Q: The target is the Mth938 domain-containing protein from Neognathae: MSSPEIASLSWGQMKVKGCSTTYKDCKVWPGGSRTWDWRETGTNHSPGVQPADLEEVVKKGVKTLVIGRGMSEALQVPQSTVDYLKRNGIDVLVLQTEKAVAEYNALAARGVQVGGVFHSTC

The starting nanobody, numbered sequentially rather than by an antibody scheme, is: ELQLVESGGGLVQAGGSLTVSCAASGFDDSKSDQGWSRQAPGKERELVAYIDDNGKKKYEDTVKGRFTISRDNAKNTLYLQMNSLKPEDTAMYYCARAGEDSPGGIYWGQGTQVTVSG

Here is the predicted structure of the unmutated complex.
Amino acid sequence: MSSPEIASLSWGQMKVKGCSTTYKDCKVWPGGSRTWDWRETGTNHSPGVQPADLEEVVKKGVKTLVIGRGMSEALQVPQSTVDYLKRNGIDVLVLQTEKAVAEYNALAARGVQVGGVFHSTC
Amino acid sequence: ELQLVESGGGLVQAGGSLTVSCAASGFDDSKSDQGWSRQAPGKERELVAYIDDNGKKKYEDTVKGRFTISRDNAKNTLYLQMNSLKPEDTAMYYCARAGEDSPGGIYWGQGTQVTVSG
């Protein structure tokens, strides 16, 4: 399964190539994508992204996981979440969402098993 | 039903001021990301300003110092105060609001036209 290209990003809108859904917050993995619904885990901008938000993507067997922490970098990514990924042998990139999408697409184009979670508002 | 209704657009001379408003209905007005975008004729929609759920504000570089985003949670209304208007600020202005309490995307208003004549 290949990692799908993120076809577009603007504030509050993301599109994944081959998918008709327009996302605000998005999870992607090799072969799929879906809405990243913060209500499922109770996530807020602070203290930020939890291991529970990433578990679904991690279980898809990704080698690299990209976290887009918002257009203004308002979404926190605590060290405990980074450590969770490292313990699972996953390379992590935590970036402003425009840069995160660019890096994700570059890795996907090279055939890397890359996943990501992206926050497209603040 | 969830609605965003922009108002306050109009024709203004260069150097003038204008405030646009966005009244929200049907939203929980606690802690959501909100913003203003604009689209000039023949151009892509571009972000103007936003305010996050903690109240942190950010502005597009060409409006910084001239525009101020604010919100009134009691009135469930988002504002954009535009000072020192220039012809290049002419655009349809859209408000947007994300609901952090429910799944899914972002709501856009229908827009309000701002025209700055020289």

A: All structures and binding effects here are inferred by computation, not measured.

Q: What does E100→R/D101→Q do in the binder's CDR3?

A: Neither acidic residue has assignable contacts, since the starting design has no reliable placement on the target. Predicted binding is about the same. The variant also lacks a clear pose, so making this stretch more positive seems insufficient. The start remains the current lead.

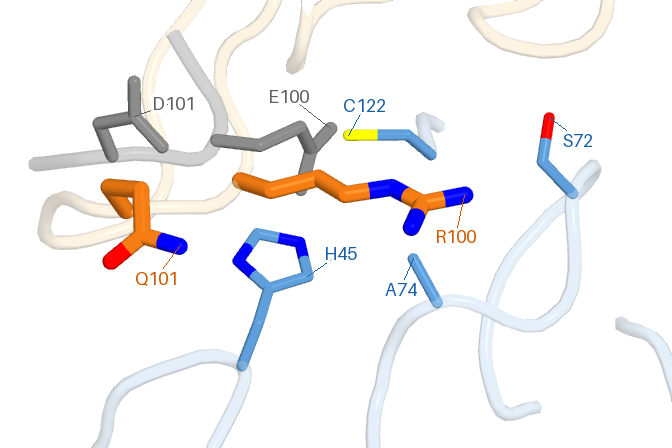
E100→R/D101→Q with the old binder laid onto the new pose, showing old side chains in gray, new ones in orange, and target H45, S72, A74 and C122 in blue. In every panel, a dashed line is a polar contact in that particular model; the text counts only contacts that most of the models share.

Q: And E100→Y/I106→N, in the same loop?

A: Again the old residues have no dependable partners, and the variant comes out roughly level in the prediction. An aromatic ring at 100 with an amide at 106 leaves the placement unresolved, and neither swap is kept.

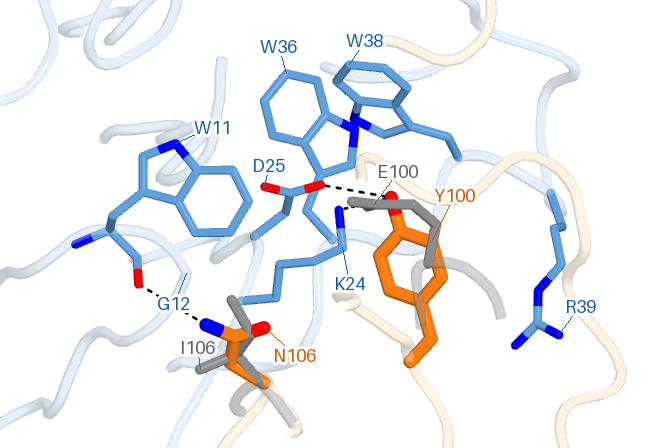
E100→Y/I106→N, overlaid in the new pose, with target W11, K24, W38 and R39.

Q: What about S102→N/P103→Y?

A: These CDR3 residues also start without defined contacts. Predicted binding is stronger, and this becomes the current lead. A pose emerges in which binder N102 rests against target W38 and hydrogen-bonds through its backbone to target K24, while binder Y103 lies against the target's helical W38 and R39. Tyrosine plausibly suits those broad side chains, and losing proline may free the loop, but the swaps are not separated.

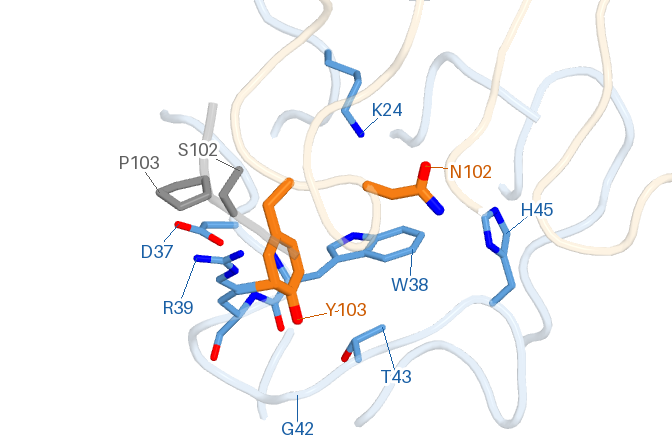
S102→N/P103→Y, overlaid in the new pose, with target K24, W38 and R39.

Q: How does D33→T/N102→K fare?

A: Binder D33, in CDR1, sits against target T121 and C122, hydrogen-bonding to the former and to the latter's backbone. Binder N102 meets target K24 and W38. The variant comes out far behind in the prediction and has no reliable pose. Threonine may fail to replace aspartate's bonds, and lysine may be unwelcome near the target's positive K24.

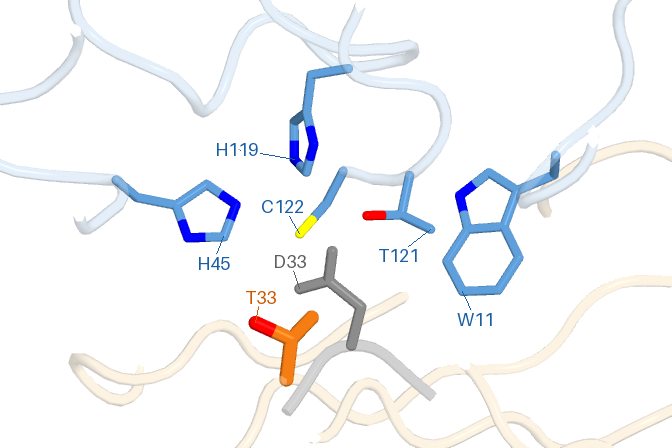
D33→T with target W11, H119, T121 and C122.

Q: What happens with D101→V/I106→D?

A: In CDR3, D101 only grazes target W38, whereas I106 leans on target W11 and G12. Predicted binding is much weaker, and the placement becomes uncertain. Putting a charge where a nonpolar side chain covers tryptophan is a likely cost, though the valine may contribute.

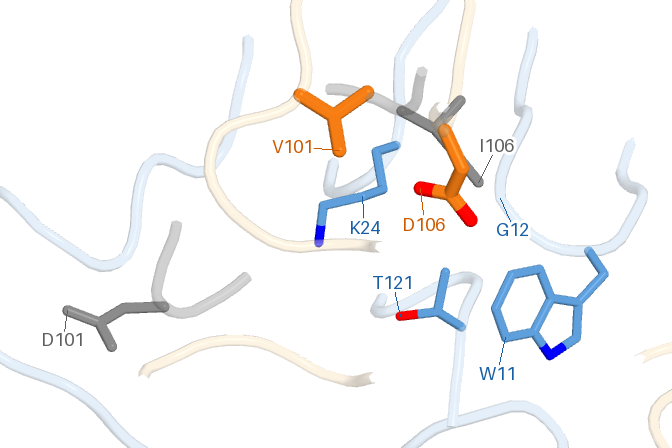
D101→V/I106→D with target W11, G12, K24 and T121.

Q: And K58→S/N102→G?

A: Binder K58, in CDR2, touches target S72, and binder N102 engages target K24 and W38. Predicted binding is essentially unchanged, so the current lead stays. Binder S58 has no consistent partner, and G102 just brushes target D37, W38 and R39. Neither old side chain appears essential in this pose, which hints that Y103 matters more in the earlier gain.

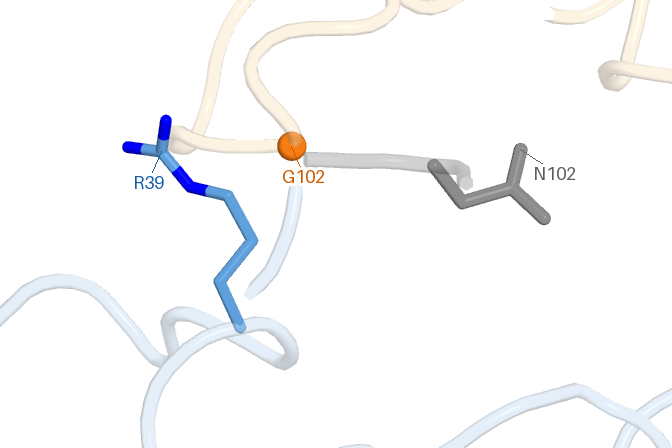
N102→G, overlaid in the new pose, with target R39.

Q: What comes of A98→W/E100→Q?

A: In CDR3, A98 sits against target K24, and E100 lightly touches target R39. This pair comes out far behind in the prediction, with no trustworthy placement. Tryptophan may simply be too large for the space alanine occupies, although the glutamine's share is unknown.

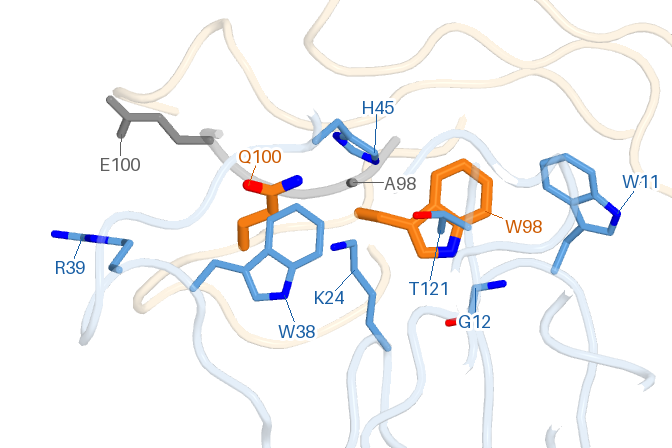
A98→W/E100→Q with target W11, K24, R39 and T121.

Q: How about I51→Y/A98→S?

A: Binder I51, in CDR2, skims target C122, while binder A98 contacts target K24. Predicted binding is weaker, and the pose is no longer clear. Serine's hydroxyl may suit that spot less than a plain methyl, or the bulky tyrosine may disturb CDR2.

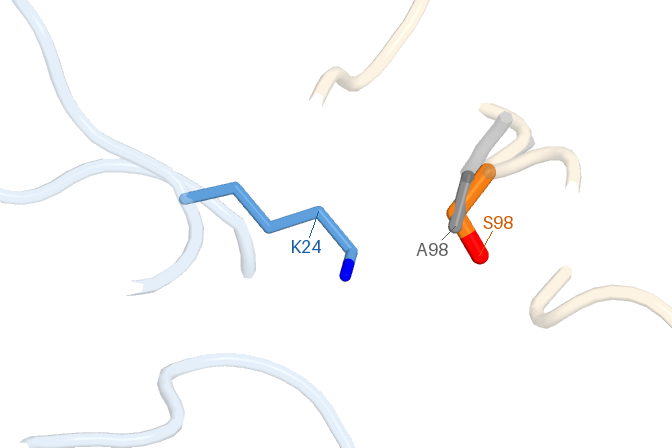
A98→S with target K24.

Q: What does D33→M/A96→F do?

A: Binder D33 bonds to target T121 and C122, and A96, at the base of CDR3, only just reaches target W11. In the prediction the variant comes out far behind. No settled pose remains. Methionine cannot reproduce the carboxylate's hydrogen bonds and phenylalanine may crowd its surroundings, so either could be responsible.

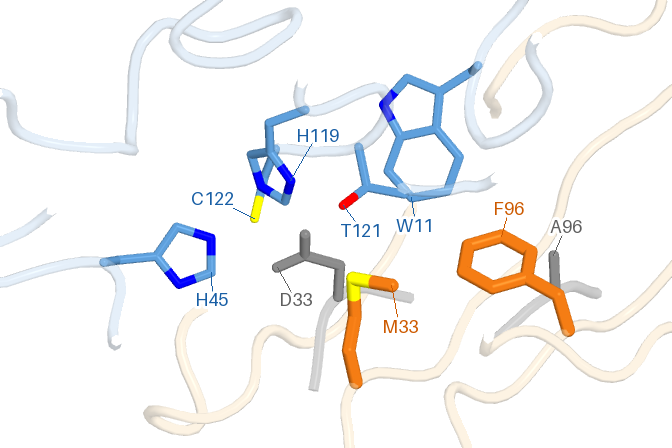
D33→M/A96→F with target W11, T121 and C122.

Q: And D33→F/N102→R?

A: Binder D33 holds target T121 and C122, while N102 lies by target K24 and W38. Predicted binding is far weaker, with no dependable contacts to inspect. A ring at 33 would forfeit the polar bonds, and arginine, like lysine before it, would bring positive charge toward target K24.

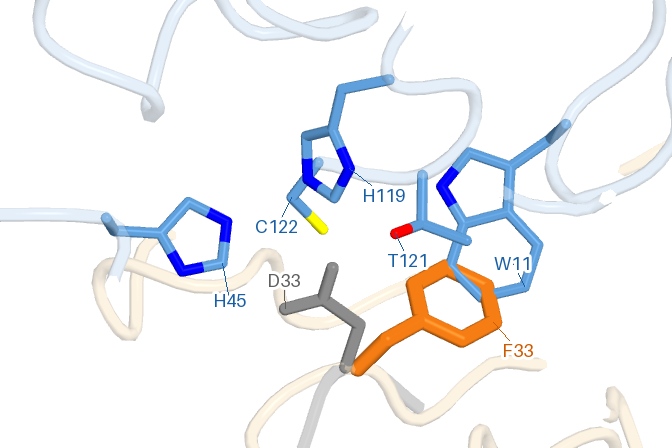
D33→F, laid onto the earlier design's pose, with target W11, H45, T121 and C122.

Q: What about Y50→W/I106→Q?

A: Binder Y50, in CDR2, nestles against target W11, S72 and C122 and hydrogen-bonds to that serine's backbone. Binder I106 covers target W11 and G12. The variant comes out far behind in the prediction and loses its defined placement. Both swaps alter neighbors of target W11, suggesting that shape and nonpolar contact matter there.

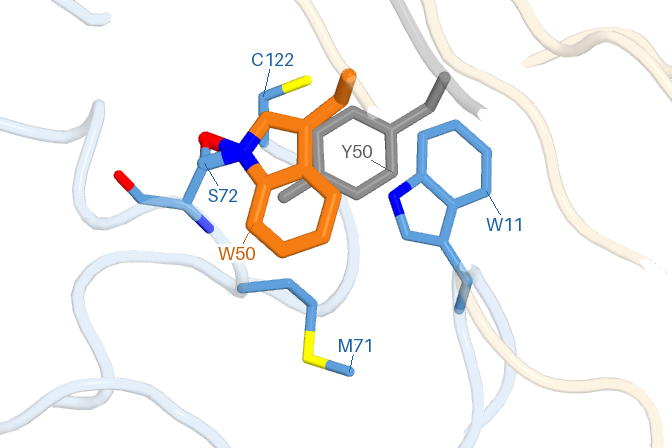
Y50→W with target W11, M71, S72 and C122.

Q: How does D33→V/D52→T turn out?

A: Both binder aspartates touch target C122, D52 from CDR2, and D33 also bonds to target T121. Predicted binding is much weaker. The pose is unresolved, as with the other replacements of D33, which points toward its lost hydrogen bonds without clearing the threonine.

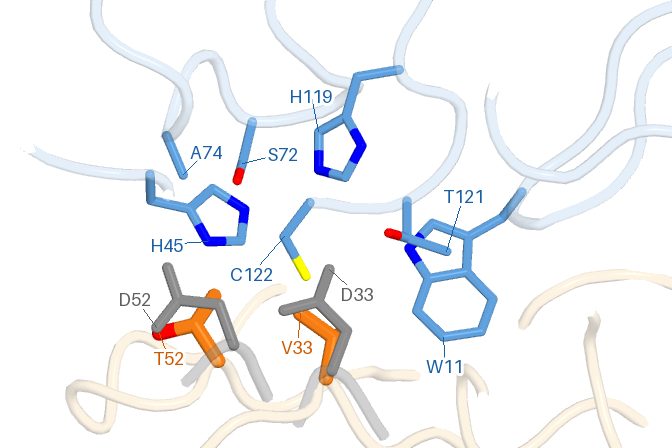
D33→V/D52→T, laid onto the earlier design's pose, with target W11, S72, T121 and C122.

Q: And Q34→D/D52→M?

A: Binder Q34, in CDR1, grazes target W11, and binder D52 rests on target C122. This variant comes out far ahead in the prediction and becomes the current lead.

The pose shifts. Binder M52 settles against target M71 and S72, while D34 has no persistent target contact. Binder D33 gives up target T121 and the bond to the C122 backbone, hydrogen-bonding instead to target W11 and S72. Binder K58 gains a salt bridge to target E98. A flexible, nonpolar methionine plausibly suits target M71, but D34 could help indirectly, so the gain belongs to the pair.

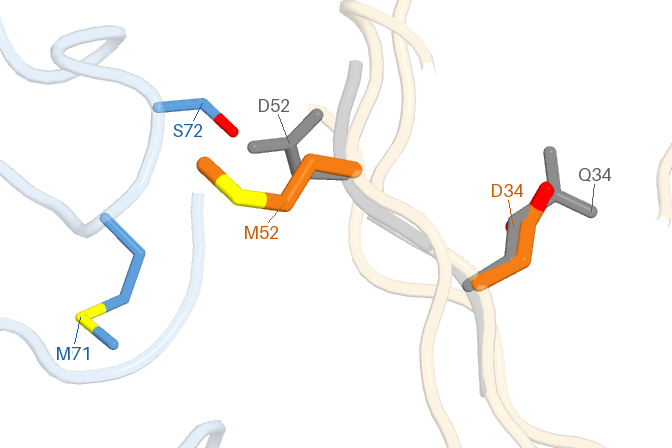
Q34→D/D52→M, overlaid in the new pose, with target M71 and S72.

Q: What follows from D33→A/Y103→R?

A: Binder D33 now bonds to target W11 and S72. Binder Y103 spreads across target W38, R39, G42 and N44, its backbone bonding to that asparagine. Predicted binding is far weaker.

In a shifted pose, binder A33 touches only target C122, and R103 scarcely reaches target R39. Binder N102 loses a hydrogen bond to target R39, though binder Y50 gains one to target S72. Alanine's missing polar group and repulsion between the arginines are both plausible causes.

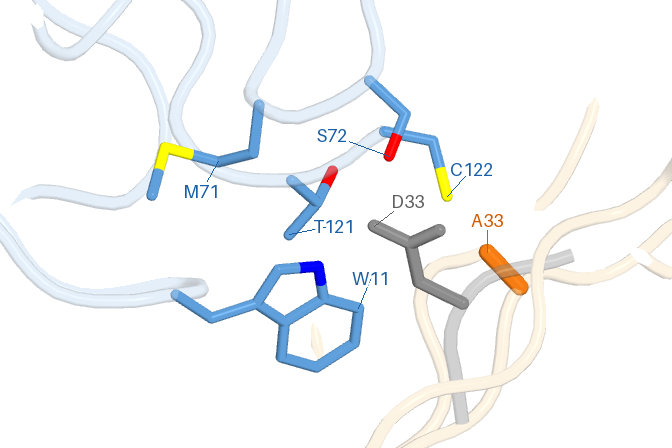
D33→A with target W11, S72 and C122.

Q: What about M52→T/A98→V?

A: Binder M52 lies against target M71 and S72, and A98 against target W11 and T121. The pair comes out far behind in the prediction. The binder moves, with T52 meeting target C122 and V98 adding target K24. Despite new contacts elsewhere, binder D33 loses its bonds to target W11 and S72. Threonine may be too short to reach target M71, and valine's bulk may nudge the binder aside.

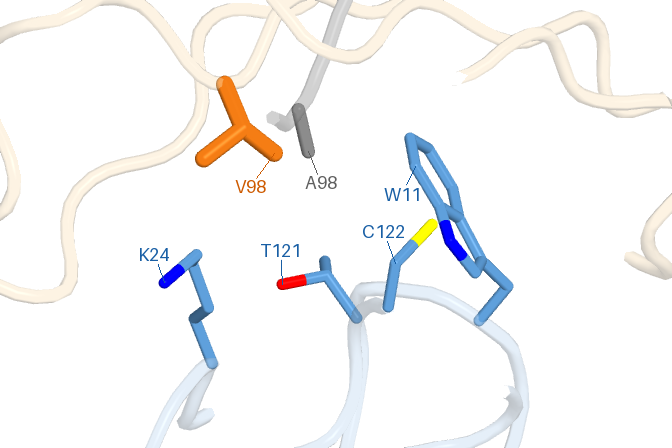
A98→V with target W11, K24, T121 and C122.

Q: And D33→V/G105→E?

A: Binder D33 bonds to target W11 and S72, while G105, in CDR3, brushes target K24. Predicted binding is weaker. Binder V33 still touches target W11 and C122, but without hydrogen bonds. Binder E105 reaches target R39 yet also nears the like-charged target D37, and the salt bridge from binder K58 to target E98 disappears. Lost polar bonds and charge repulsion may both count.

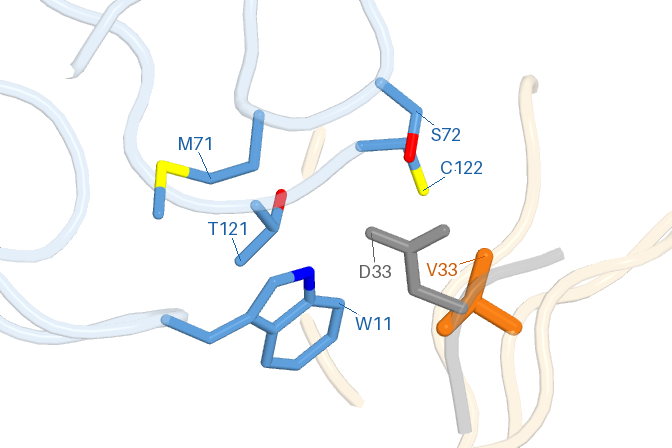
D33→V with target W11, S72 and C122.

Q: Which design is best overall?

A: The one carrying Q34→D/D52→M/S102→N/P103→Y. Its predicted binding is far stronger than the start's, with moderate confidence in the modelled interface: ELQLVESGGGLVQAGGSLTVSCAASGFDDSKSDDGWSRQAPGKERELVAYIMDNGKKKYEDTVKGRFTISRDNAKNTLYLQMNSLKPEDTAMYYCARAGEDNYGGIYWGQGTQVTVSG

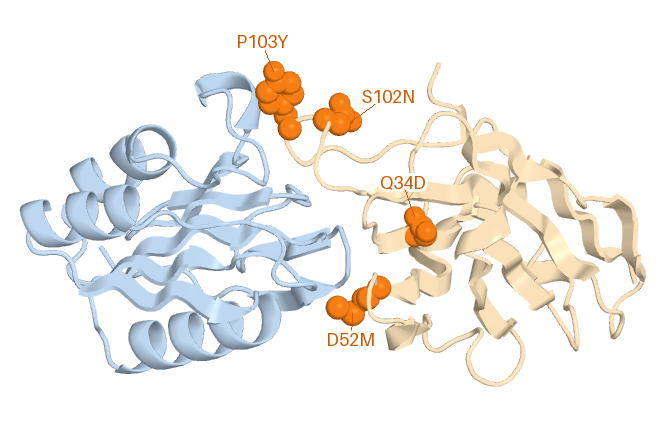
The whole final complex, with the target pale blue, the binder pale orange and side chains that differ from the start as orange spheres.

Q: What does this target want from a binder?

A: The predictions favor surrounding target W11 with nonpolar and aromatic side chains: binder L47 from the framework, Y50, I106, and small alanines at 96 and 98. They also favor aspartate at binder 33, hydrogen-bonding to target W11 and S72, a flexible nonpolar residue at 52 against target M71, and an aromatic at 103 against target W38 and R39. Polar links complete the modelled interface, from binder K58 to target E98, binder N102 to target R39, and the binder's G104 backbone to target K24.

Since every variant pairs its swaps, preferences at single positions remain inferences. With that caution, the predictions argue against replacing binder D33, enlarging 50, 96 or 98, making 106 polar, placing positive charge at 102 or 103, or putting an acid at 105 near target D37.